# Designing a nanobody against XisI

The target is the bacterial protein XisI: MEKIDKYSQIIQAILTKYGNYKPKREENKNSLIFDTFNHHYQLIRVGWNNLNRVYHSVMRFDIKNCKIWIQQNMTDVDLAQEILEMGVSKEDIMLGLQPPYKRPYTGYGVA

The starting nanobody, numbered sequentially along its chain: QVQLQESGGGLVQAGGSLRLSCAASGRIDSALLMGWFRQAPGTEREFVAAIIVMFDSPYYADSVKGRFTISIDKAKNTVYLQMNSLKPEDTAVYYCAAYVFGRTGRLYRYWGQGTQVTVSS

Backbone model:
């Protein structure tokens, strides 16, 4: 199994499991968006809180240059740690939410 | 909470085979991932093999590819590690791991107590 296919399946499994938890408000729904051709993967939330529109990415991953990029995380879950514990090496986990100059100090990937 | 119990370890000569089993107390068909890690004395616990339950897709550390096979029997709630062509460097305590969502929606990793595999030259 190619490295990219493994990373894609890990990402899809993570997002599917987090997407199965229902939002508290009935008007809100989680949606999974998987672009397996370009390797863009996200969980979005869509709906309404009273009169306020809810539309945002809850979690987003990309695969770029054979590395997993964590591009959005609106939760308190440590997604990098979860991926690390599944056997992905630290150098292949990119913290997209950190600006490039901070990444060398995180212990994760720098490219 | 999930409890994991490994079995099938032992002493074997180089070139031999062993089959490890990991029985789970909870349903494993709803787990994200089931896998095996190992730890030799004086080393860190290292990844060996895992199966992505949603896709029934196994994956392996480079050091064991082609020699080890992970499989899952959802009816018996058990994951297996078939270890062939064993080498002395495979000597370690082997731990089963399960990645399961708890009630809070968070992913928890559970470990078994481990089973010793010793490969003699």

All structures here are computed rather than measured, as is every verdict on whether a change strengthens, weakens or preserves binding.

## Aromatic contacts and loop edges

The first variant changes the binder's Y to T at position 59, Y to E at 99 and F to Y at 101. Y59 rests against target M1 and K6 and hydrogen-bonds to the M86 backbone, Y99 lies against target E85 and bonds to its backbone, and F101 meets target K17, Y18 and Y21. True or false: predicted binding falls below that of the starting design?

True, and far below, with no reliable bound structure. Losing two tyrosines and putting an acid beside target E85 could both hurt. The starting design remains the reference, the best design so far.

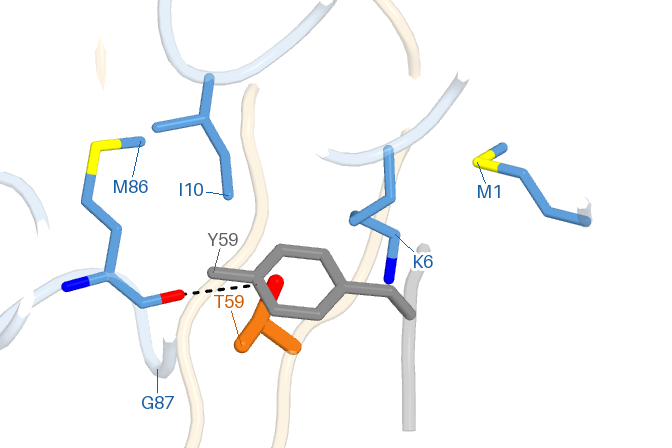
Y to T at position 59 near target M1, K6 and M86, with the old side chain gray, the new one orange and target residues blue. Only one of the repeated predictions is pictured each time, with dashes for its possible hydrogen bonds; only those that persist from model to model count as bonds in the text.

Does changing D to E at position 29 in CDR1 and T to D at 104 in CDR3 reduce predicted affinity? Neither original residue holds a steady contact with the target.

No, it raises it greatly, and this variant becomes the reference. The new residues make no lasting contact either, and binder L32 loses touch with target K17, so the contacts do not explain the gain.

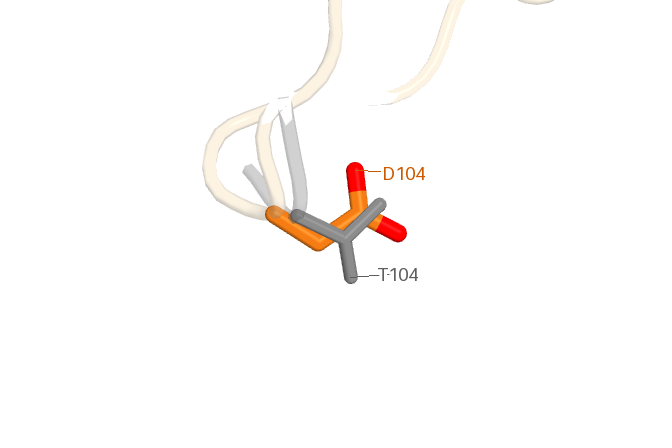
T to D at position 104, with no target residue close enough to draw.

What would you expect from F to H at position 55 in CDR2, with G to N at 105 in CDR3? F55 lies against target Q9 and Q12, while G105 only grazes target Y18 and Y21.

Expect much weaker binding: the prediction finds no convincing placement, and the reference stays. Histidine offers less nonpolar surface, and replacing glycine may restrict the loop, but the effects cannot be separated.

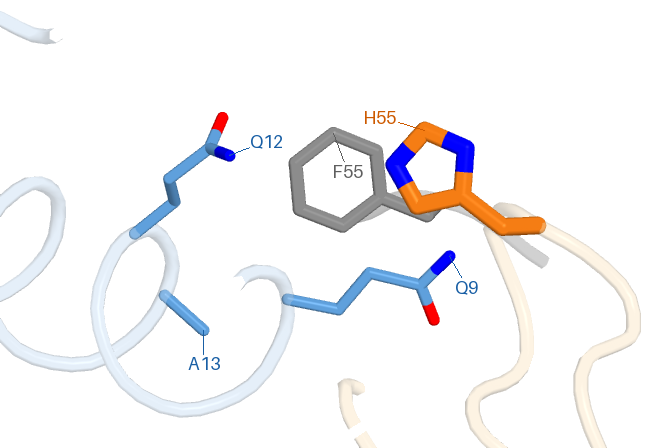
F to H at position 55, beside target Q9, Q12 and A13.

## The nonpolar center

Now take L to S at position 32, Y to N at 99 and G to Y at 105. L32 sits against target A13, I14 and M86. Y99 touches target E85 and M86 and bonds to the E85 backbone, and G105 skims target Y18 and Y21. True or false: predicted binding suffers?

True, severely, and the changes are dropped. No dependable complex emerges. Small polar residues probably cover the area around target M86 poorly, though a bulky ring at 105 could also interfere.

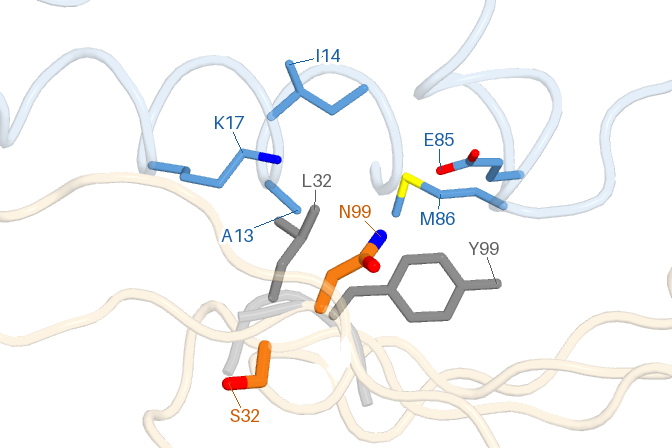
L to S at position 32 and Y to N at 99, near target A13, I14, E85 and M86.

Binder I52 fits against target Q9 and I10, and F101 against target K17, Y18 and Y21. Does I to F at position 52, with F to T at 101, lower predicted affinity?

Yes, sharply, leaving the bound arrangement uncertain and the reference unchanged. A ring may crowd the target helix at 52, while threonine may be too short at 101.

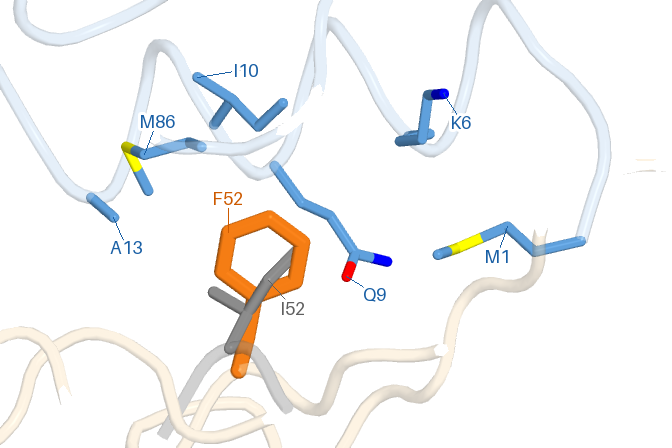
I to F at position 52, near target Q9, I10 and A13.

## CDR2 and the CDR3 contact with Y18

What should happen with F to Y at position 55 and L to K at 107? F55 covers target Q9 and Q12, and L107 leans on target E82.

Expect much weaker binding, with no trustworthy modelled complex, so neither change is kept. Lysine might seem a natural partner for E82, but leucine's nonpolar bulk may matter more. The added hydroxyl at 55 could also contribute.

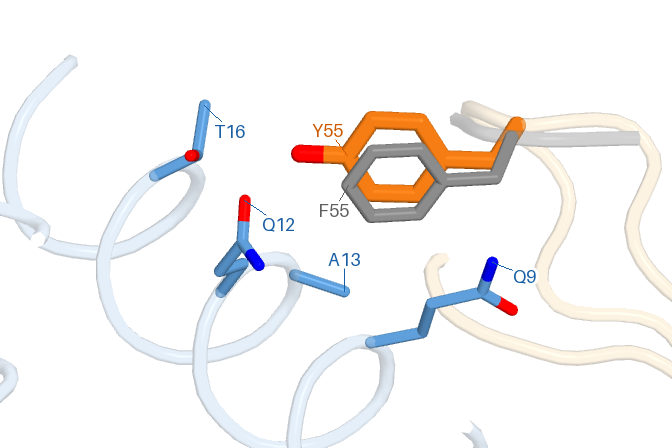
F to Y at position 55, near target Q9, Q12 and T16.

True or false: F to R at position 101 alone, replacing the ring that meets target K17, Y18 and Y21, weakens predicted binding?

True, and the reference stands. R101 still touches both target tyrosines and forms a salt bridge with target E82, but leaves K17. Binder S30 and R109 lose their hydrogen bonds to target K17 and E85, and Y99 loses target M86. A positive charge near K17 may disturb more than the salt bridge repays.

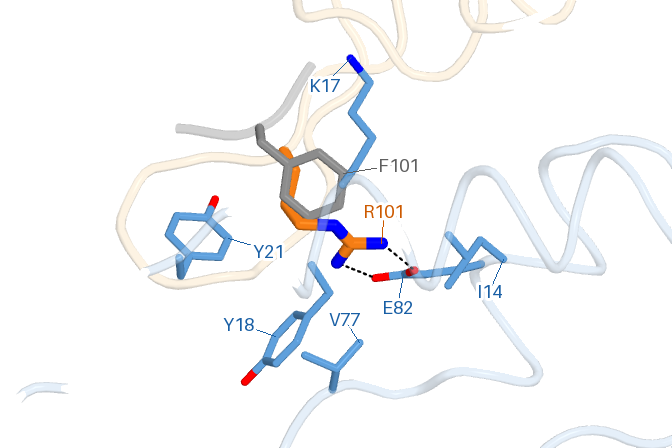
F to R at position 101, among target K17, Y18, Y21 and E82.

Does P to I at position 58, with F to I at 101, cost predicted affinity? P58 only brushes target M1, while F101 lies on target K17, Y18 and Y21.

Yes, a great deal; the model cannot place the binder reliably, and both changes are discarded. Proline may help shape CDR2, and isoleucine, although nonpolar, may lack the reach needed at 101.

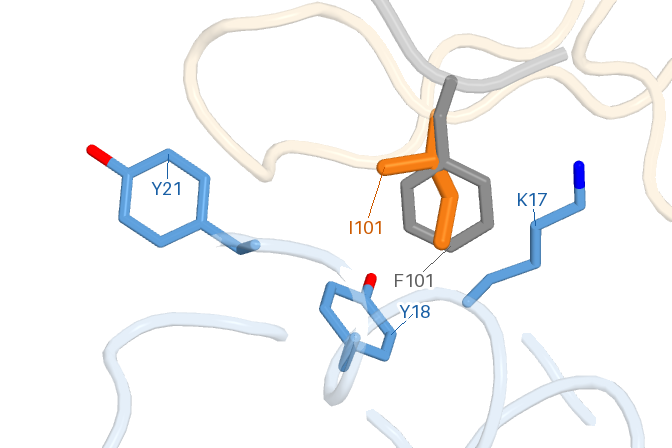
F to I at position 101, beside target K17, Y18 and Y21.

What would you expect from F to L at position 55, P to T at 58 and L to D at 107? The old residues contact target Q9 and Q12, M1 (faintly), and E82, respectively.

Expect far weaker binding, with no credible predicted arrangement. Aspartate beside target E82 invites repulsion, although the lost ring and proline are also suspects. The reference holds.

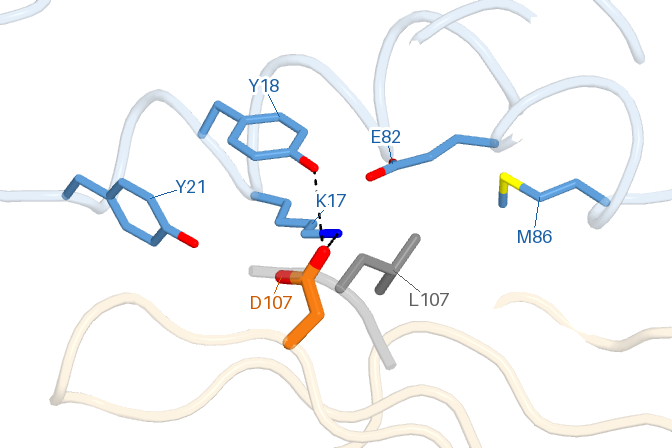
L to D at position 107, near target Y18, E82 and M86.

## Around target K17 and Y21

Binder S30 in CDR1 makes a backbone hydrogen bond to target K17. True or false: S to Y at position 30 leaves the binder with weaker predicted binding?

True, much weaker, so serine stays. Y30 hardly reaches K17 and the hydrogen bond is gone, as is the one from binder R109 to the target E85 backbone. A bulky side chain probably shifts the loop, so even a backbone contact can depend on the residue chosen.

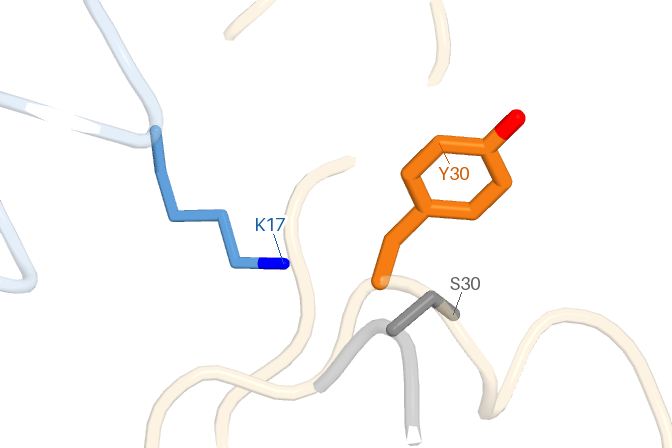
S to Y at position 30, beside target K17.

Does F to S at position 101, with G to I at 102, reduce predicted affinity? F101 touches target K17, Y18 and Y21, and the G102 backbone hydrogen-bonds to that same Y21.

Yes, greatly, and the pair is set aside. Neither new residue keeps a steady contact. Binder L107 picks up target K17 and Y18, but S30 loses its bond to K17 and Y99 lets go of target E85. This suggests CDR3 rearranges, at a cost beyond the two changed positions.

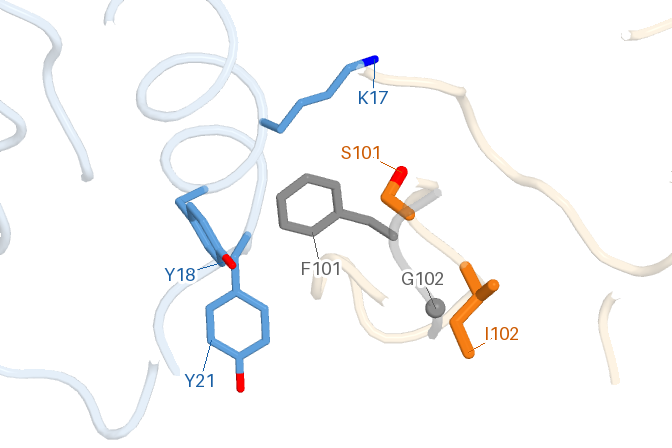
F to S at position 101 and G to I at 102, near target K17, Y18 and Y21.

What would you expect from F to M at position 101 alone, again replacing the ring against target K17, Y18 and Y21?

Expect stronger binding, according to the prediction; this is the new reference. M101 keeps K17 and Y18, and binder L32 regains K17. Contact with target Y21 is lost, including G102's hydrogen bond, as is R109's bond to the target E85 backbone. Methionine is long, flexible and uncharged, so it may fit more comfortably than the ring without bringing arginine's charge.

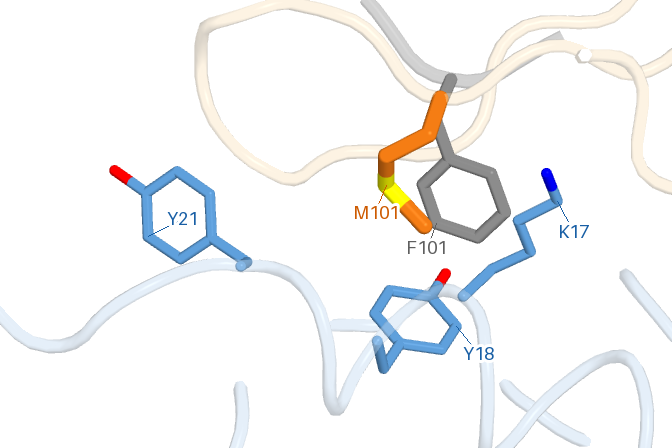
F to M at position 101, beside target K17, Y18 and Y21.

Binder M101 now rests on target K17 and Y18, and D104 grazes target Y21. True or false: M to F at position 101, with D to T at 104, weakens predicted binding?

True, by a wide margin, so M101 and D104 stay. F101 touches the same residues as methionine, but T104 makes no steady contact, binder L32 loses target K17, and framework F47 loses target M86. This variant differs from the start only by E29, which hints that D104 mattered in the earlier gain.

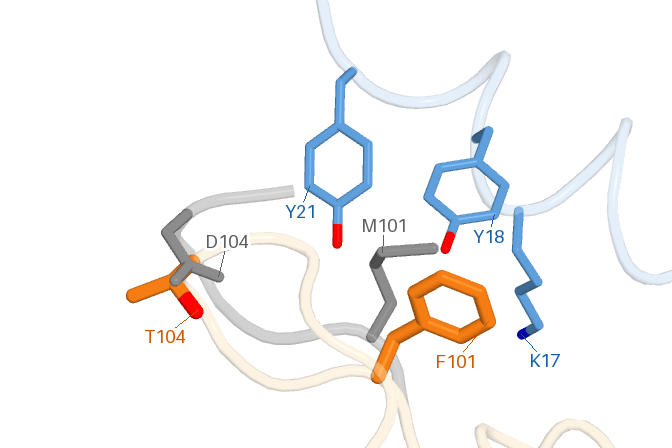
M to F at position 101 and D to T at 104, near target K17, Y18 and Y21.

## The rim of the interface

Does predicted affinity drop with S to D at position 30, V to M at 53 and R to D at 103? The S30 backbone bonds to target K17, V53 has no stable contact, and R103 only skims target Y21.

No, it rises, and all three changes enter the reference. D30 keeps the backbone bond, M53 makes no steady contact, and D103 still just brushes Y21. Binder S57 gains target M1, and R109 recovers its bond to the target E85 backbone. More negative charge may suit the area around K17, but no single change can take the credit.

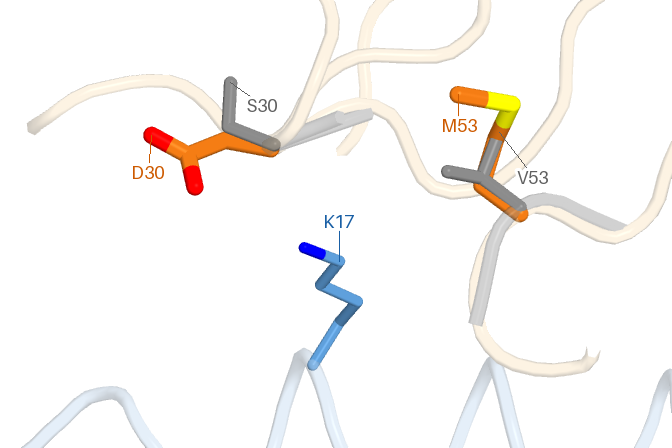
S to D at position 30 and V to M at 53, with target K17.

What should follow from Y to W at position 59 and M to R at 101? Y59 contacts target K6 and I10 and hydrogen-bonds to the M86 backbone, while M101 meets target K17 and Y18.

Expect much weaker predicted binding, so the reference stays. W59 touches target K6 and Y7, giving up I10 and the M86 bond, and R101 keeps only K17. Binder S57 and P58 gain hydrogen bonds to target K6 and L107 reaches target Y18, while S57 loses target M1. Tyrosine's missing hydroxyl and the charge at 101 may both be costly.

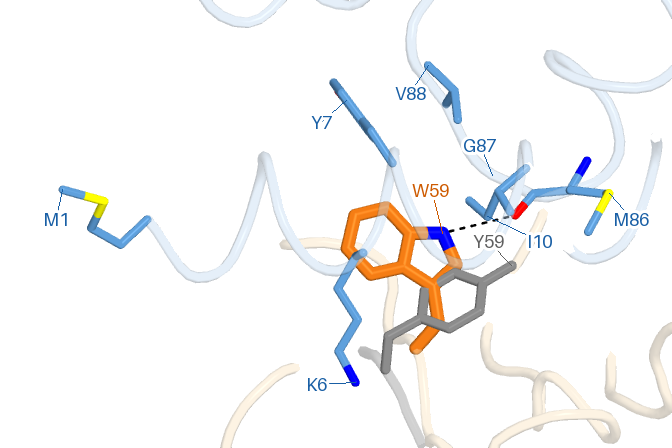
Y to W at position 59, near target K6, Y7, I10 and M86.

True or false: F to Y at position 55, with D to Y at 104, lowers predicted affinity? F55 lies on target Q9 and Q12, and D104 lightly touches target Y21.

True, and neither is adopted. Y55 keeps both contacts and adds a hydrogen bond to Q12, while Y104 only grazes Y21. Binder M54 gains target Q12 and L107 gains target Y18, but S57 loses target M1 and R109 its bond to the target E85 backbone. Removing the acid at 104 may outweigh the new bond, though neither change is tested alone.

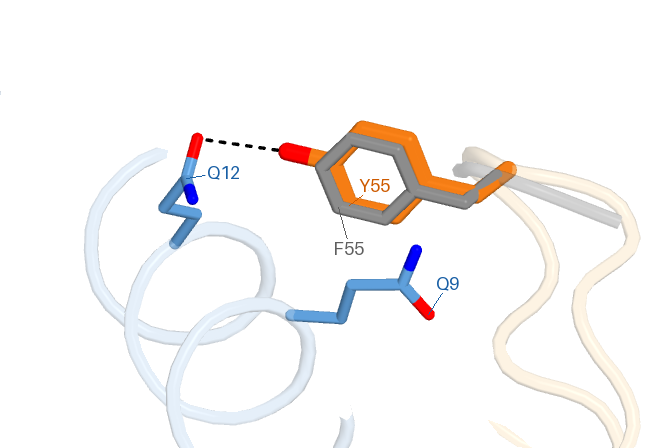
F to Y at position 55, beside target Q9 and Q12.

## What XisI wants from a binder

The best design carries E29, D30, M53, M101, D103 and D104, and is predicted to bind far better than the start, with a confidently modelled interface: QVQLQESGGGLVQAGGSLRLSCAASGRIEDALLMGWFRQAPGTEREFVAAIIMMFDSPYYADSVKGRFTISIDKAKNTVYLQMNSLKPEDTAVYYCAAYVMGDDGRLYRYWGQGTQVTVSS

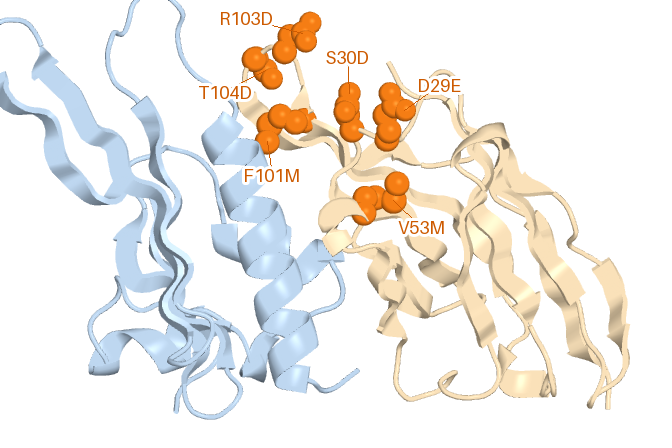
The whole final complex, with the target pale blue, the binder pale orange and side chains that differ from the start as orange spheres.

The predictions favor nonpolar cover for the target helix running through Q9 to Y18, supplied by binder L32, I52, M54 and F55, and for target M86, supplied by L32, L33 and F47. Binder tyrosines 59 and 99 bond to the target backbone at M86 and E85. On the acidic side, binder R106 pairs with target D76 and R109 with E85, while L107 rests on E82. Most of these residues were changed only in combination or never, so their individual importance is uncertain.

Single changes give the clearest guidance. Position 101 favors long, uncharged methionine over phenylalanine, and phenylalanine over arginine. Position 30 favors a small residue that preserves the backbone bond to target K17. Acids at 30, 103 and 104 appear in the improved designs, though none was isolated.

The predictions argue against bulk at 30, positive charge at 101 and, more tentatively, short side chains at 101, charge at 107 and stripping away the central nonpolar residues. A new salt bridge or hydrogen bond is no guarantee of better predicted binding when the surrounding contacts give way.